The target is a membrane protein from Rhodospirillales, possibly just one domain of it.

Target sequence: MQWTWDDTKDRRNRAKHGLPLSMGEVGLNDPLAISVPDPHPDGDRWISICAVGGRTVVVVHTWPDDGDREEAVGRIISVRPATSHERKRYEDGG

Starting nanobody, numbered sequentially along the chain: QVQLQESGGGLVQAGGSLRLSCAASGRTSSIIVTGWFRQAPGKEREFVAAIMSGPGITKYVDSVKGRFTISRDNSKNTVYLEMNSLKPEDTAVYYCGAKGFYINDTSRLEAYSYWGQGTQVTVSS

Nothing here was measured, and every structure and binding effect is a computed prediction.

The first variant changes binder Gly56 to Arg in CDR2 and Ile103 to Val in CDR3, and its interaction is predicted to gain strength over the starting design. Gly56 only grazes target Asp65, whereas Arg56 makes a backbone-to-backbone hydrogen bond with it, and nearby binder Thr58 picks up a hydrogen bond to target Asp68. Val103 rests on target Leu32 just as Ile did. The new bonds suggest a better-seated CDR2, though neither swap is tested alone. Both carry forward.

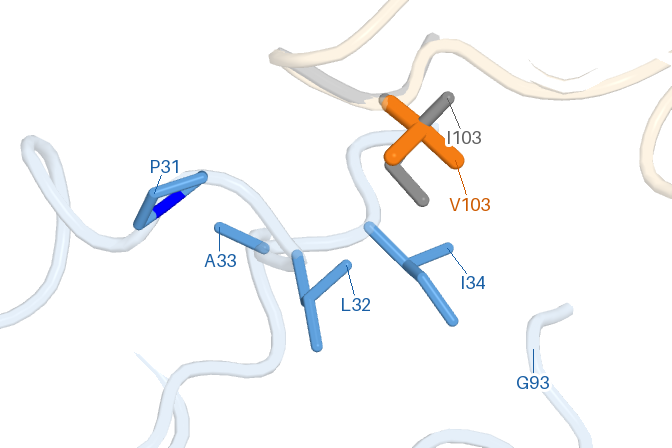
Ile103 to Val near target Leu32, Ala33 and Ile34, with the old side chain gray, the new one orange and target residues blue. Only one of the repeated predictions is pictured each time, with dashes for its possible hydrogen bonds; only those that persist from model to model count as bonds in the text.

Changing binder Gly100 to Asn and Thr106 to Ser, both in CDR3, appears to improve predicted binding. Position 100 only brushes target Val36 before and after, and position 106 has no lasting contact either way, so the contacts don't explain the gain. Both swaps join the running best.

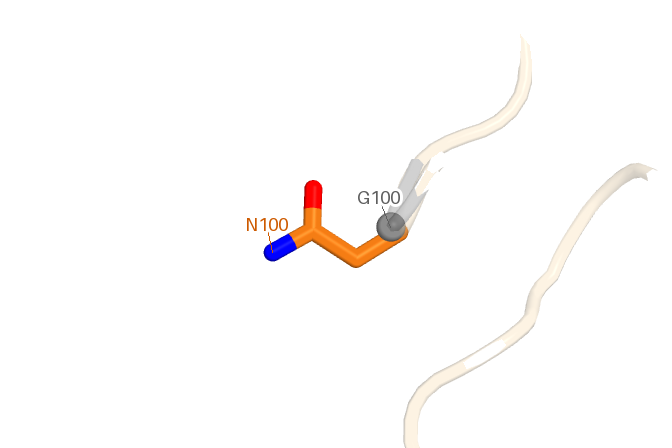
Gly100 to Asn, with no target residue close enough to draw.

Let's talk about binder Lys99 to Ala, in CDR3. It is predicted to help binding greatly, although neither side chain holds a contact with the target. Around it, binder Asn104 regains a backbone hydrogen bond with target Ala33 and binder Arg108 settles on target Leu32, while binder Phe101 and Tyr102 give up packing on target Gly93 and Ser35, respectively. I infer that removing a long, charged side chain lets the loop sit more comfortably. Ala99 stays, and this variant becomes the running best.

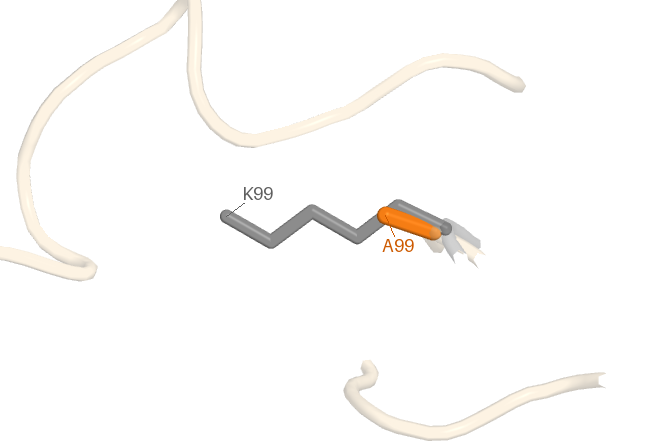
Lys99 to Ala, with no target residue near enough to show.

With binder Met52 to Gln and Phe101 to Leu in place, the nanobody is predicted to fall far short of the running best. Met52, in CDR2, normally lies against target Trp46 and Trp63, and Phe101 against target Ile34 and Gly94. The variant has no reliable docked position, so there are no new contacts to read. A polar amide may suit the tryptophans poorly, and Leu lacks a flat ring, but either swap could be responsible.

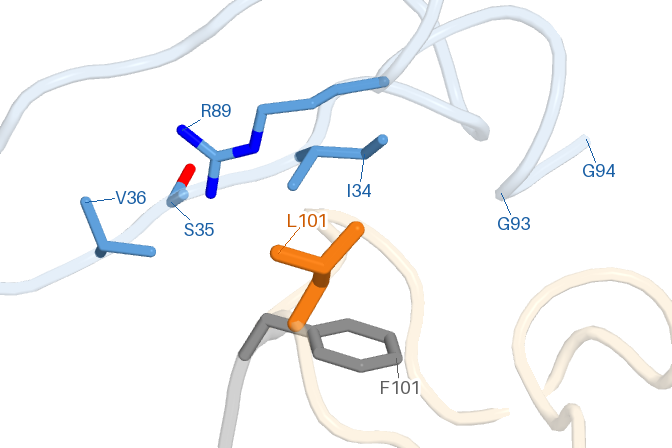
Phe101 to Leu beside target Ile34, Val36 and Gly94.

The interaction made by the variant with binder Phe101 to His and Asn104 to Thr is predicted to lose a great deal of strength against the running best. Again the binder cannot be placed with confidence. Asn104 normally hydrogen-bonds to the backbone of target Leu28 and Asp30 and leans on target Pro31. The shorter Thr may not reach those backbone groups, and His is a more polar partner for target Ile34, but the two effects can't be separated.

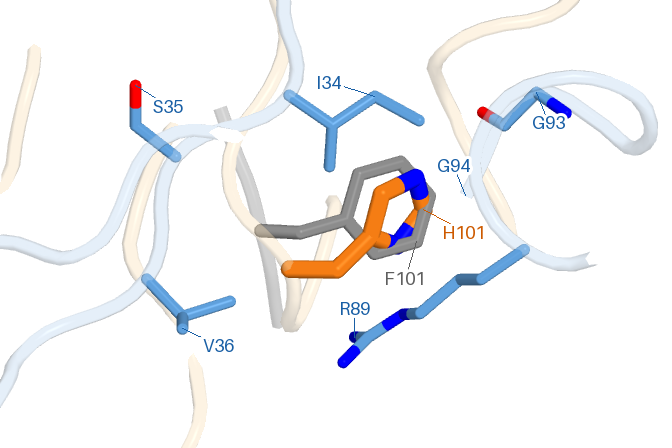
Phe101 to His, laid onto the earlier design's pose, near target Ile34 and Gly94.

Changing binder Ile57 to Tyr and Phe101 to Tyr appears to have little effect on predicted binding. Tyr101 keeps the packing on target Ile34 and Gly94, which suggests room for a hydroxyl on the ring. In CDR2, Tyr57 stays on target Gly67 but trades target Trp63 for Asp68. The running best is unchanged.

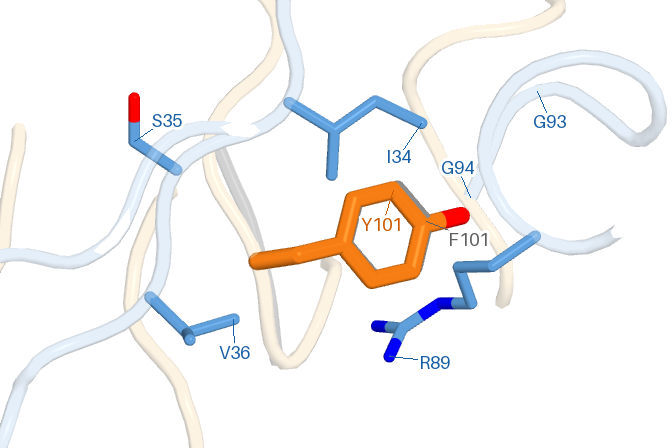
Phe101 to Tyr alongside target Ile34, Val36 and Gly94.

Now consider binder Asn104 to Gly, which is predicted to hurt binding. Gly makes backbone hydrogen bonds with target Pro31 and Ala33, but without a side chain it loses the bonds to target Leu28 and Asp30. Binder Thr58 also loses a hydrogen bond to target Asp68. This lone swap suggests that the Asn amide matters, satisfying exposed backbone groups on the target.

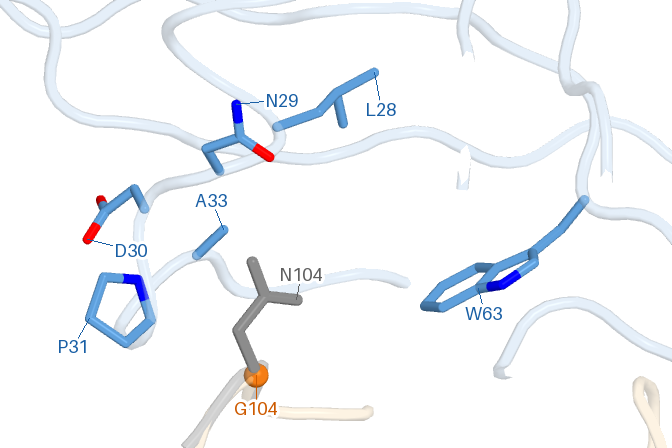
Asn104 to Gly near target Leu28, Asp30, Pro31 and Ala33.

With binder Thr58 to Asn and Arg108 to Thr in place, the design is expected to underperform the running best. Thr58 hydrogen-bonds to target Asp68, including through the backbone, while Asn58 hardly reaches it. Thr108 loses the packing on target Leu32 that the long Arg side chain supplied. Either loss could account for the drop.

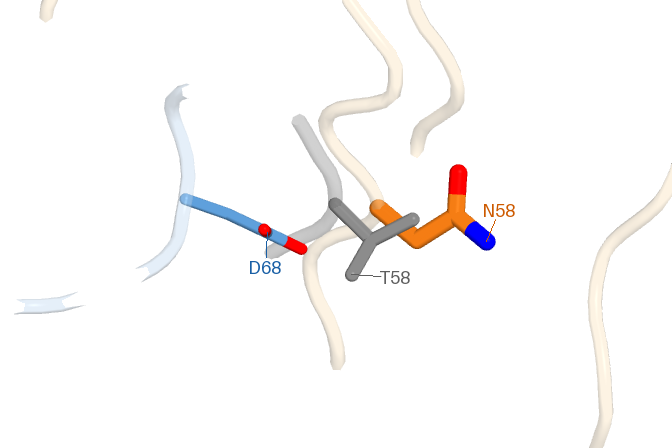
Thr58 to Asn next to target Asp68.

The interaction made by the binder Asn104 to Tyr variant is predicted to be far weaker than that of the running best. Tyr keeps the packing on target Pro31 and the backbone bond with Ala33, but not the bonds to Leu28 and Asp30. Binder Pro55 gains contact with target Asp65, which doesn't compensate. The drop exceeds that with Gly, so bulk probably adds to the cost of losing the amide.

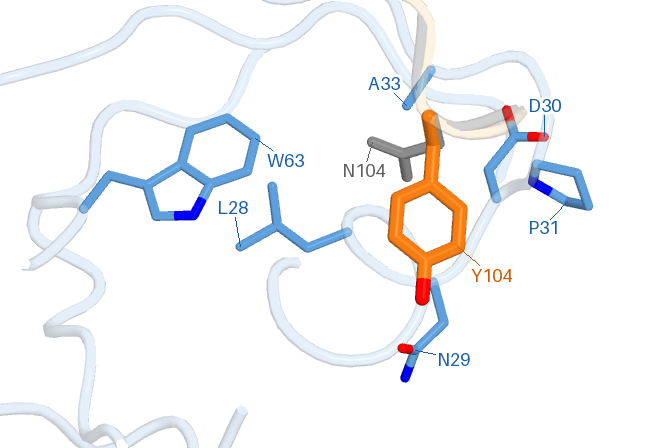
Asn104 to Tyr beside target Leu28, Asp30, Pro31 and Ala33.

Swapping binder Ile57 to Met and Asn104 to Ile appears to impair predicted binding severely. Met57 keeps target Trp63 and Gly67 and adds Asp68, and binder Tyr102 regains packing on target Ser35. Ile104 nestles against target Leu28, Pro31 and Ala33 and keeps the backbone bond with Ala33, but its side chain cannot hydrogen-bond. Given the lone swaps at 104, I suspect that position, where extra packing seems a poor substitute for polar bonds.

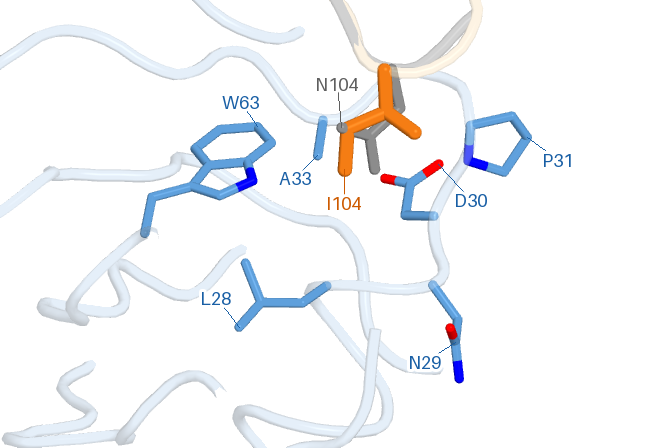
Asn104 to Ile among target Leu28, Asp30, Pro31 and Ala33.

Let's turn to binder Phe101 to Ala with Asn104 to Trp. The pair is predicted to hurt binding badly, and no trustworthy pose emerges. Ala removes the ring that covered target Ile34 and Gly94, while Trp puts a very large group where the small amide met the target backbone. Both changes plausibly contribute.

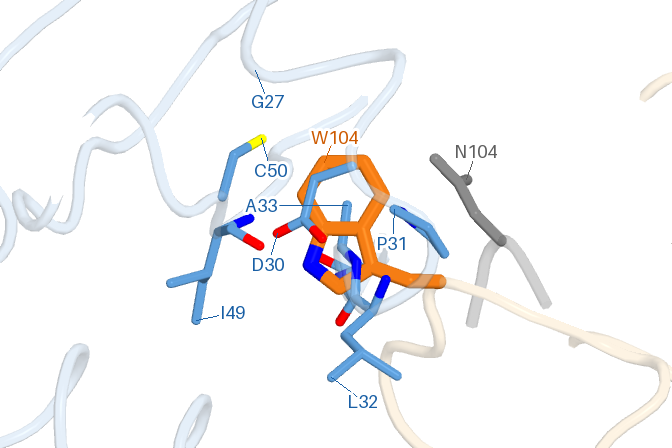
Asn104 to Trp, laid onto the earlier design's pose, near target Asp30, Pro31, Leu32 and Ala33.

With binder Ile32 to Phe and Pro55 to Ile in place, the design is predicted to bind far less well than the running best. In CDR1, Phe32 keeps target Pro37 but loses Trp46. Ile55 lies on target Trp46 and Trp63 as Pro did, yet binder Thr58 loses a hydrogen bond to target Asp68. The larger ring may fit poorly, or CDR2 may miss the rigidity of proline.

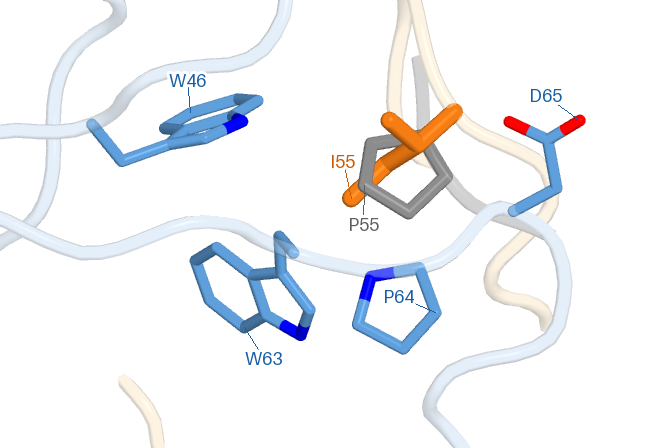
Pro55 to Ile against target Trp46 and Trp63.

The interaction made by the variant with binder Arg56 to Asn and Phe101 to Ile loses predicted strength against the running best. Arg56 by now makes backbone hydrogen bonds with target Asp65 and Asp68, and Asn keeps only the bond to Asp65. Ile101 retains target Ile34 and Gly94 and adds Val36. The missing bond, charge or aromatic ring could each be the cause.

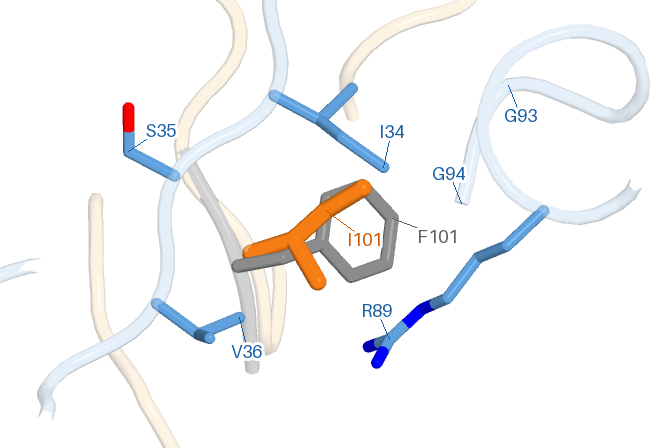
Phe101 to Ile near target Ile34, Val36 and Gly94.

Changing binder Arg56 to Ile and Asn100 to Val appears to impair predicted binding. Ile56 keeps the backbone bonds with target Asp65 and Asp68 and adds one with Gly67, while Val100 loses a faint touch on target Val36. Binder Phe101, Tyr102 and Asn104 all gain packing, so the contacts offer little explanation. Arg's positive charge may suit this acidic target loop, though no variant isolates that.

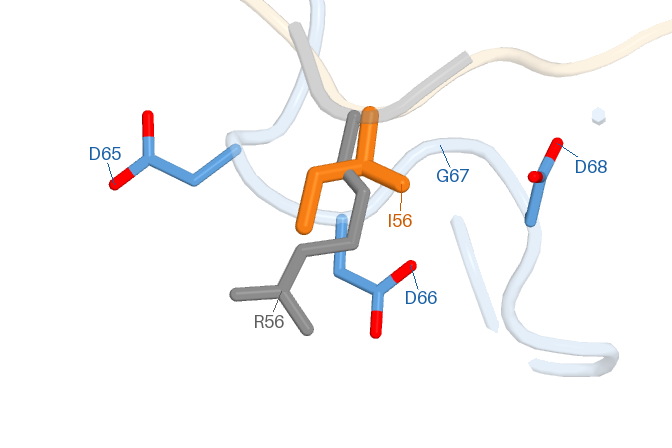
Arg56 to Ile beside target Asp65, Asp66, Gly67 and Asp68.

Take binder Val103 to Arg, which is predicted to hurt binding. Arg keeps the packing on target Leu32, hydrogen-bonds to its backbone and reaches target Ile34 and Gly93, and binder Phe101 also gains Gly93. These added contacts don't explain the loss. Perhaps holding a flexible, charged side chain against a largely hydrophobic patch costs more than it returns.

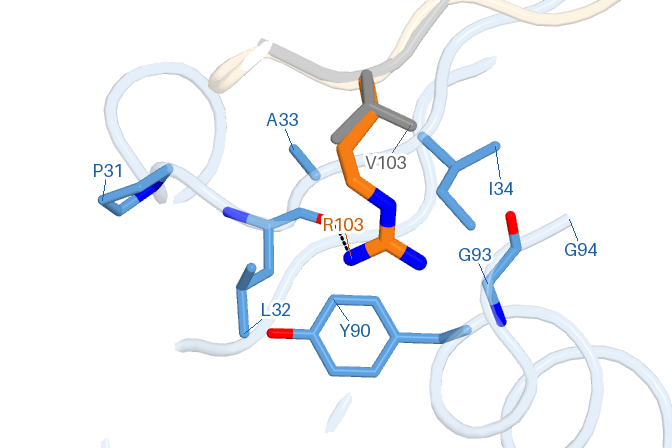
Val103 to Arg near target Leu32, Ile34 and Gly93.

With binder Pro55 to Arg and Asp105 to Met in place, the nanobody is predicted to underperform the running best. Arg55 forms a salt bridge with target Asp44 and touches Asp65, but leaves Trp46 and Trp63, and binder Thr58 again loses a hydrogen bond to target Asp68. Met105 keeps both the backbone bond and the packing that Asp had with target Pro31. The visible losses are in CDR2, though the swap at 105 may share the blame.

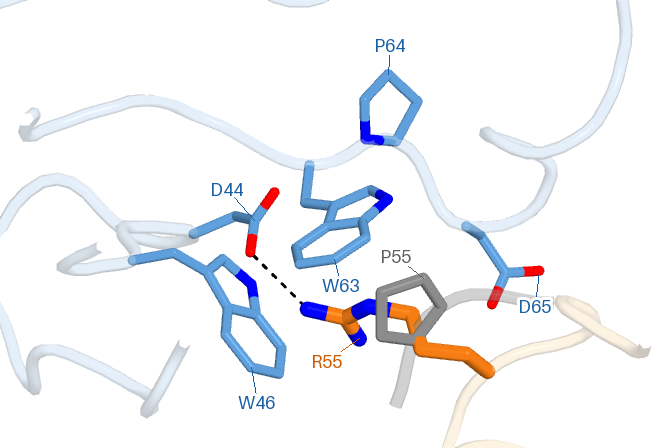
Pro55 to Arg among target Asp44, Trp46, Trp63 and Asp65.

The best design overall is the third variant, carrying Gly56 to Arg, Lys99 to Ala, Gly100 to Asn, Ile103 to Val and Thr106 to Ser. Its interface is modelled with confidence, and it is predicted to bind far better than the starting design.

Its sequence: QVQLQESGGGLVQAGGSLRLSCAASGRTSSIIVTGWFRQAPGKEREFVAAIMSGPRITKYVDSVKGRFTISRDNSKNTVYLEMNSLKPEDTAVYYCGAANFYVNDSSRLEAYSYWGQGTQVTVSS

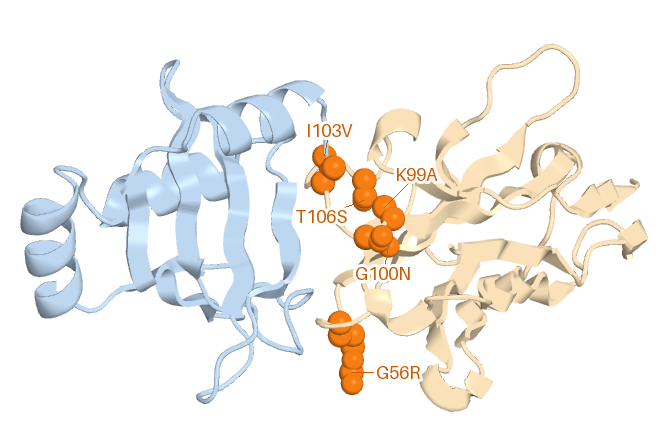
The whole complex, with the target pale blue, the binder pale orange and side chains that differ from the start as orange spheres.

The predictions favor a CDR3 that hydrogen-bonds along the target backbone between Leu28 and Ser35, through binder positions 102, 104 and 105. Asn104 is the clearest requirement, since every variant replacing it fares worse. Binder position 101 seems to want Phe or Tyr over target Ile34 and Gly94, and 103 a compact hydrophobe on target Leu32, with binder Arg108 alongside. At binder position 99, away from the target, Ala is strongly preferred to Lys.

The predictions also favor keeping binder Ile32, Met52, Pro55 and Ile57 as nonpolar cover for target Trp46 and Trp63, with binder Arg56 and Thr58 bonding to the acidic loop from target Asp65 to Asp68, although this evidence comes from paired swaps. They argue against bulky or hydrophobic side chains at 104, Arg at 103, and new contacts bought at the expense of existing hydrogen bonds or tryptophan packing.